# An antibody Fv against a Paracoccus lysozyme inhibitor domain

A lone histidine sits among the hydrophobic and acidic residues of this site on a C-type lysozyme inhibitor domain-containing protein from Paracoccus. Every structure and binding outcome here comes from computation, not experiment.

Target sequence: MRIALPALLLCLPAMAAHAESKTFTRTYACPNDMAFQAAFINAGDESFAVVTSDGHLVPLTIAVSGSGARYVSADGAVELWTKGPAATLGVRGENGDVMQTEECREMEPGTLPG

Starting antibody Fv: VH: QVQLQESGPGLVKPSETLSLTCTVSGFSKLLTSWHWVRQAPGKGLEWLGVITSSGKILYNTPFTSRLTISVDTSKNQFSLKLSSVTAADTAVYYCARAFYSPIDHWGQGTLVTVSS VL: EIVLTQSPDFQSVTPKEKVTITCRASQSVDNYLHWYQQKPDQSPKLLIKHASTLQSGIPSRFSGSGSGTDFTLTINSLEAEDAATYYCQQSYSWPWTFGQGTKLEIK

HC and LC mark the binder's heavy and light chains, each numbered sequentially. The parent is the best design so far.

## The loops of both chains

Will HC Tyr100Asn with LC Tyr32Phe let the binder engage the target more strongly? No, less strongly, by prediction. In the parent, HC Tyr100 rests against target Thr101 and hydrogen-bonds to the Glu102 backbone, while LC Tyr32 meets target Asn32. The variant has no reliable pose, so neither mutation can be singled out.

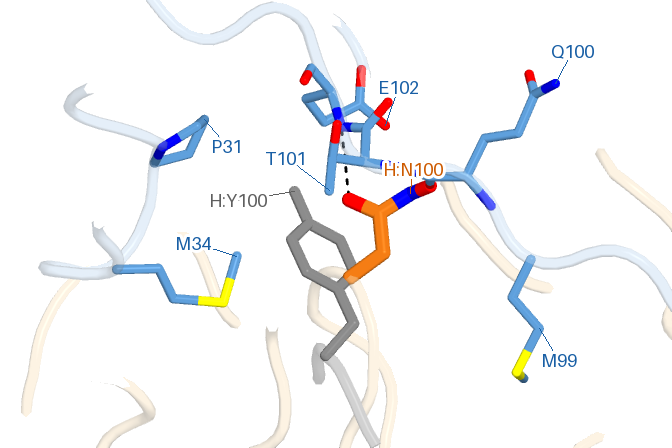
HC Tyr100Asn near target Thr101 and Glu102, with the old side chain gray, the new one orange and target residues blue. The close-ups each come from a single predicted structure, whose polar contacts are dashed; the text counts only contacts that most of the models share.

How do HC Lys29Ser and LC Gln55Ala affect the favorability of binding? It is predicted to go down. The lysine lies against target His56, and the glutamine hydrogen-bonds to target Asp97. Shorter side chains may forfeit both contacts, though their placement is uncertain.

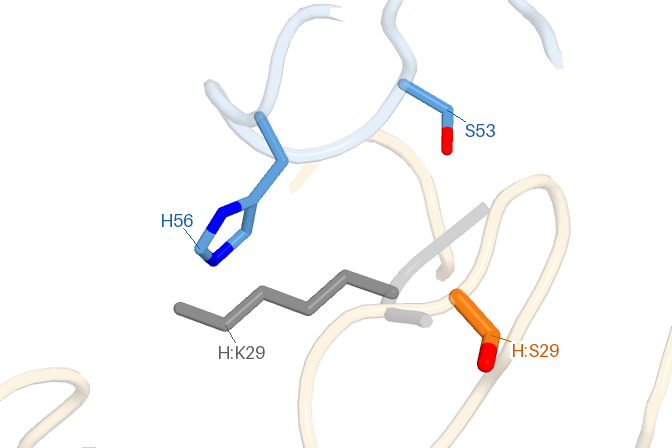
HC Lys29Ser beside target Ser53 and His56.

Do HC Leu30His and LC Ser91Asn strengthen binding? No, modelled binding gets weaker. The leucine nestles against target Val51, Thr52, Ser53 and Leu89, and the serine's backbone bonds to target Asn32. Histidine may be too polar for the leucine's patch, but this paired change yields no dependable structure to check.

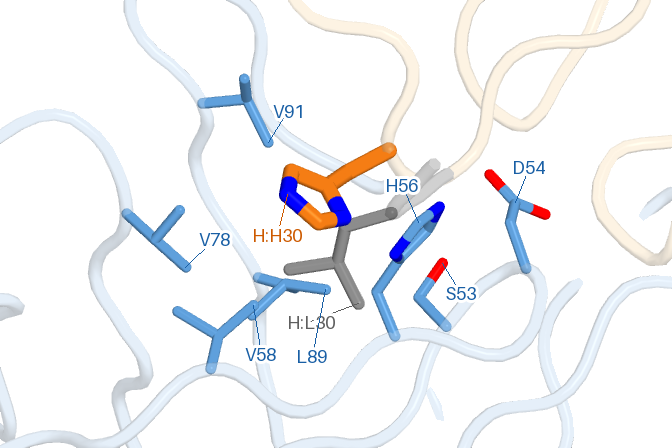
HC Leu30His near target Ser53, Val58 and Leu89.

Is HC Leu30Trp with HC Gly55Asn worth synthesizing for tighter binding? No, it is expected to bind worse. Tryptophan may overfill the leucine's space, and asparagine adds bulk where glycine only grazes target Asp54. With the pose unresolved, both ideas remain inferences.

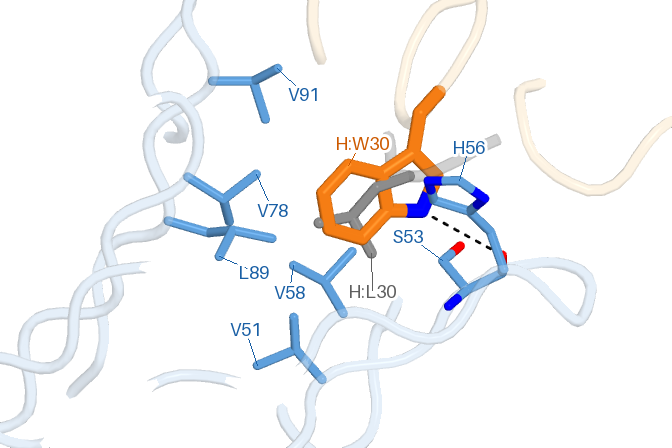
HC Leu30Trp near target Val51, Val58 and Leu89.

Tighter or looser binding after LC Ser91His and LC Trp94Tyr? Looser, the prediction says. The serine's backbone bonds to target Asn32, while the tryptophan touches and hydrogen-bonds to target Asp33. The pair may disturb the fit against this loop, though neither new residue can be placed reliably.

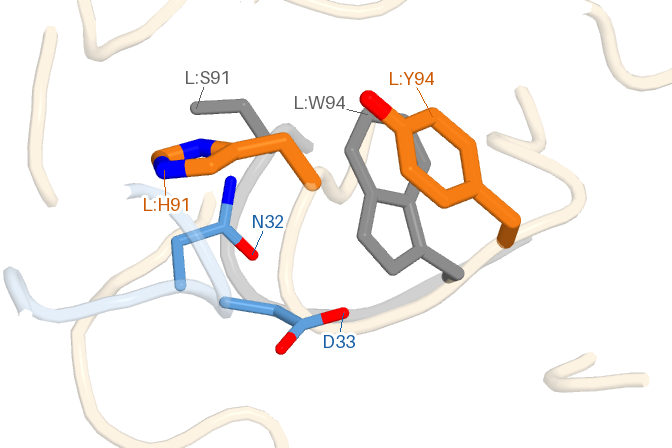
LC Ser91His and LC Trp94Tyr beside target Asn32 and Asp33.

## The heavy-chain loops

Would HC Ser28Tyr count as affinity maturation? No, it erodes predicted affinity. The serine makes no lasting target contact and the variant has no trustworthy pose, so contacts do not explain the loss.

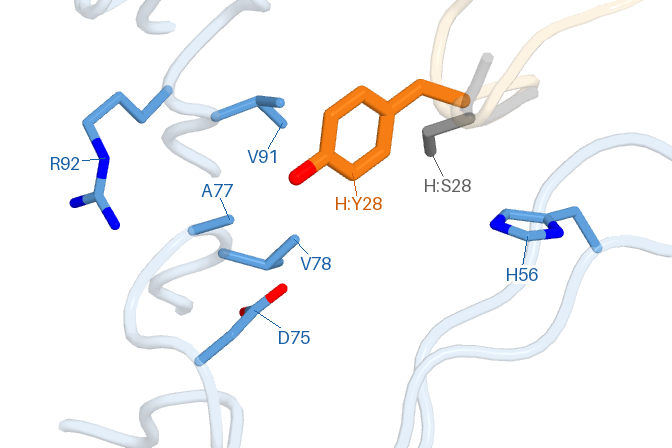
HC Ser28Tyr near target His56, Val78 and Arg92.

Will HC Tyr100Glu make the binder engage more strongly? No, less strongly in the model. The new geometry is uncertain, but glutamate removes the ring lying against target Thr101 and may bring negative charge close to target Glu102.

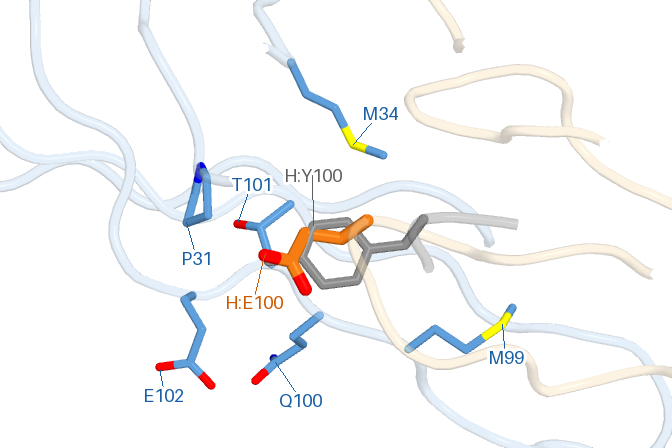
HC Tyr100Glu near target Met99, Thr101 and Glu102.

What does HC Lys29Asn do to the favorability of binding? Computed favorability goes down. Asparagine may be too short to reproduce the lysine's contact with target His56, although no clear pose emerges to confirm that.

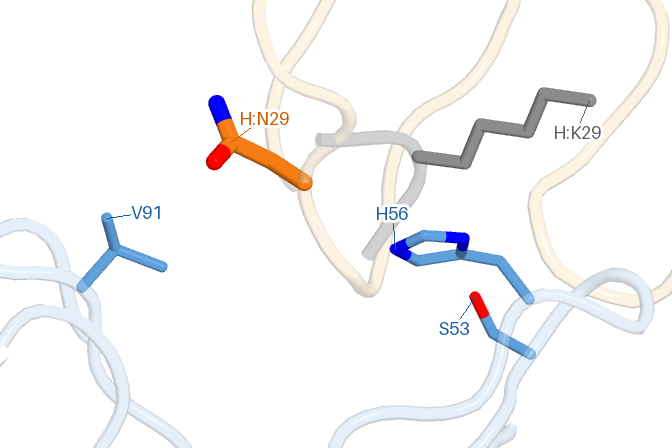
HC Lys29Asn near target Ser53, His56 and Val91.

Does HC Leu30Arg strengthen binding? No, predicted binding weakens, and the starting design remains the parent. Arginine finds no settled placement, and its charge seems ill suited to target Val51 and Leu89. Together with the histidine and tryptophan variants, this suggests a patch that prefers a compact, nonpolar side chain.

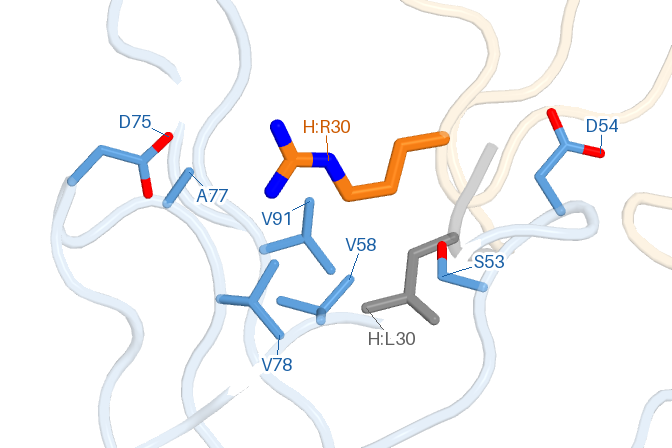
HC Leu30Arg near target Ser53, Val58 and Val78.

## The light-chain side

Is LC Ser56Tyr with LC Ser91Asp worth making for tighter binding? Likely so: predicted binding improves, and both mutations enter the parent. Where LC Ser56 only brushes target Asp97, tyrosine lies against Asn95 and Asp97 and bonds to the Asn95 backbone. LC Asp91 keeps the backbone bond to target Asn32.

Elsewhere, HC Ser33 meets target Met34, HC Thr52 and HC Ser53 bond to the target backbone at Asp33 and Ala35, and HC Lys29 leaves target His56. The tyrosine's reach is a plausible cause of the gain, but neither mutation is tested alone.

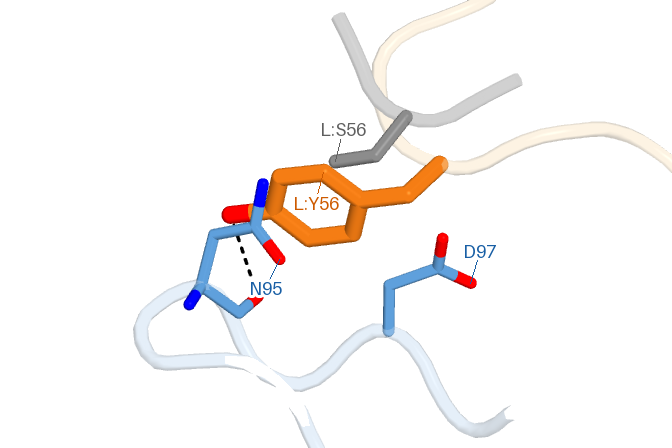
LC Ser56Tyr beside target Asn95 and Asp97.

Tighter or looser after LC Tyr32Arg? Tighter, as modelled, and the arginine is carried forward. In this parent, the tyrosine touches and hydrogen-bonds to target Glu102. Arginine forms a salt bridge there instead, and pairing the charges apparently outweighs a lost contact between HC Leu31 and target Thr101.

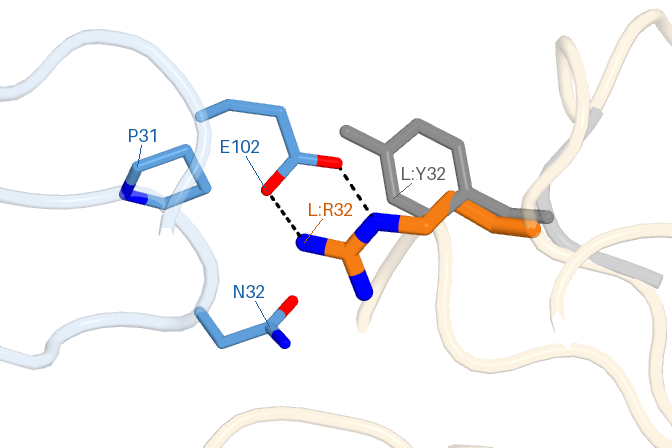
LC Tyr32Arg near target Pro31, Asn32 and Glu102.

## CDR-H3, CDR-H1 and the light-chain loops

Would HC Tyr100Asn with LC Gln55Lys mature affinity? No, predicted affinity falls sharply. The tyrosine now spans target Met34, Met99, Thr101 and Glu102. Asparagine bonds to the target backbone at Pro31 and Glu102 but retains packing only with Thr101. Those bonds, and new contacts from HC Leu31 and HC Phe99, seem a poor exchange for covering the methionines. LC Lys55, like the glutamine, only skims target Asp97, yet may share the blame.

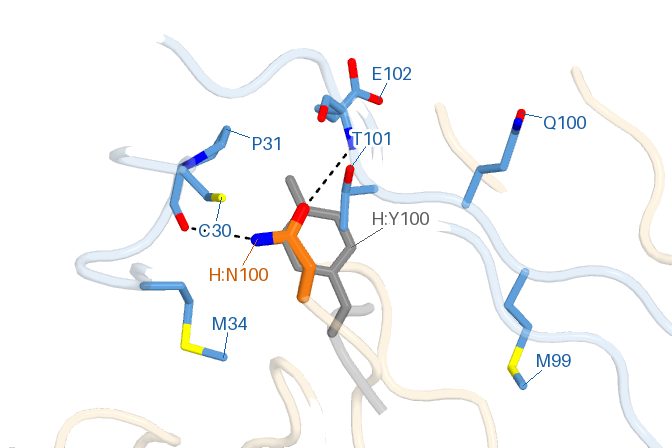
HC Tyr100Asn near target Pro31, Met34, Met99 and Glu102.

How does binding favorability respond to HC Thr32Phe and HC Tyr100Leu? It drops steeply in the prediction, with no credible pose. Leucine lacks the tyrosine's broad ring and hydrogen-bonding hydroxyl, while phenylalanine may crowd a spot where threonine just reaches target Met34.

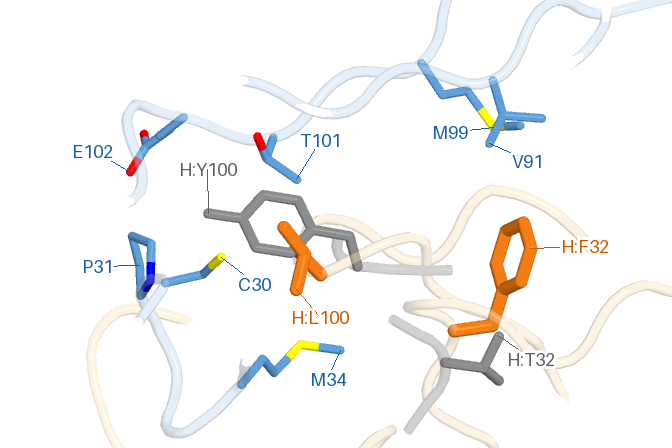
HC Tyr100Leu and HC Thr32Phe near target Met34, Met99 and Glu102.

Do HC Lys29Ser and LC Trp96Leu strengthen binding? Yes, modelled binding strengthens, and both are kept. The lysine now only grazes target Ser53 and Asp54, and serine similarly brushes Asp54 and His56. The leucine gives up the tryptophan's faint contact with target Asn32.

The new contacts arise elsewhere: HC Gln1 meets target Glu94, HC Ser28 meets target His56, and the HC Thr32 backbone bonds to target Asp54. Either mutation might let the loops resettle. Replacing the lysine may cost less than before because its packing against target His56 is already gone.

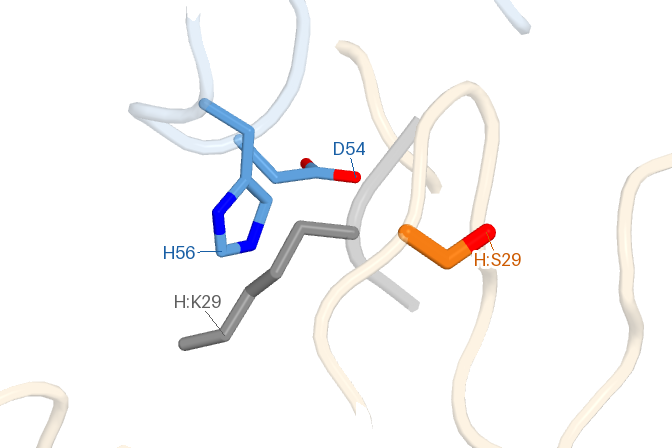
HC Lys29Ser beside target Asp54 and His56.

## Around CDR-L2 and CDR-L3

Is LC Lys49Tyr with LC Tyr56Leu worth synthesizing? No, it is predicted to bind far worse. LC position 49 loses its bond to the backbone of target Val98. LC position 56 loses its bond to target Asn95 and most of its packing from Asn95 to Asp97. The HC Gln1 and HC Thr32 contacts also vanish. Backbone hydrogen bonds probably matter along this stretch, though the two mutations' effects cannot be separated.

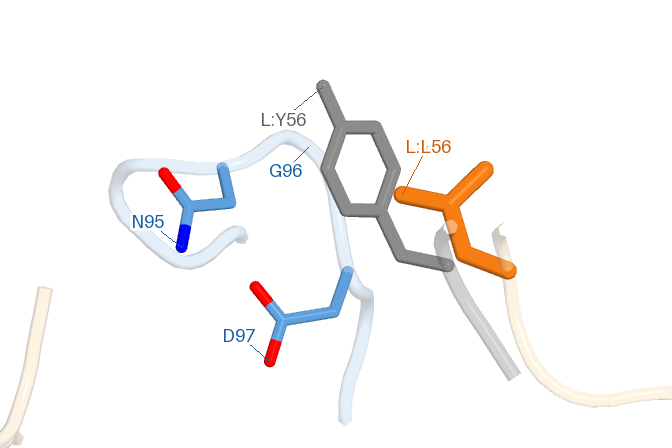
LC Tyr56Leu beside target Asn95, Gly96 and Asp97.

Tighter or looser after LC Trp94Tyr? Neither, really: predicted binding is about level, and the parent stays. Both rings rest on target Asn32, while the hydrogen bond moves from target Asp33 to the Asn32 backbone. HC Gln1 loses target Glu94 and LC Arg32 loses a bond to target Asn32, at no evident net cost. This hints that LC Ser91His drives the loss in the earlier pairing, although the parent differs.

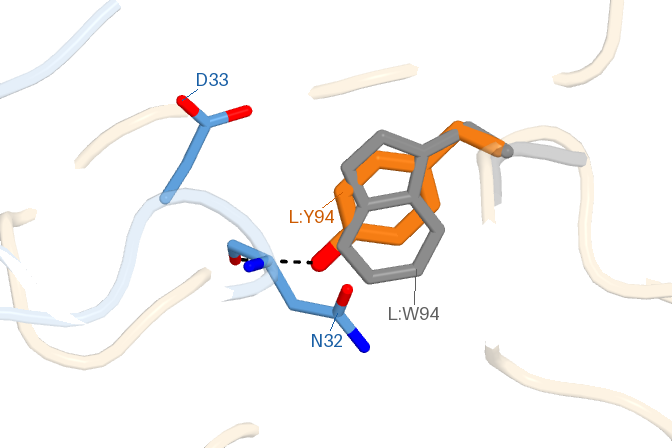
LC Trp94Tyr beside target Asn32 and Asp33.

## The whole interface

The best design carries HC Lys29Ser with LC Tyr32Arg, Ser56Tyr, Ser91Asp and Trp96Leu. It is predicted to bind far better than the start, with moderate confidence in its interface.

Its sequence: VH: QVQLQESGPGLVKPSETLSLTCTVSGFSSLLTSWHWVRQAPGKGLEWLGVITSSGKILYNTPFTSRLTISVDTSKNQFSLKLSSVTAADTAVYYCARAFYSPIDHWGQGTLVTVSS VL: EIVLTQSPDFQSVTPKEKVTITCRASQSVDNRLHWYQQKPDQSPKLLIKHASTLQYGIPSRFSGSGSGTDFTLTINSLEAEDAATYYCQQDYSWPLTFGQGTKLEIK

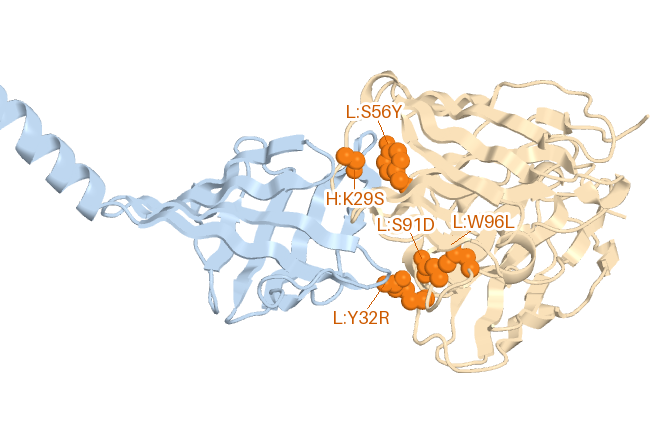
The final complex, with the target pale blue, the binder pale orange and side chains that differ from the start as orange spheres.

What does this target want from a binder? The predictions favor hydrophobic packing from the heavy chain. HC Leu30 covers target Val51, Val58 and Leu89, and HC Tyr100 lays a ring across target Met34 and Met99 while bonding to Glu102. HC Leu31 and HC Phe99 add nonpolar contacts, though neither is varied.

Around that core, they favor long polar side chains: LC Arg32 to pair with target Glu102, and LC Lys49 and LC Tyr56 to reach the target backbone at Val98 and Asn95. Either tryptophan or tyrosine serves at LC position 94.

They disfavor charged or bulky replacements for HC Leu30, tyrosine at HC position 28, loss of the HC Tyr100 ring, and giving up both of those light-chain bonds to the target backbone. Serine at HC position 29 appears in both a loss and a gain, so that position is best judged alongside the mutations that accompany it.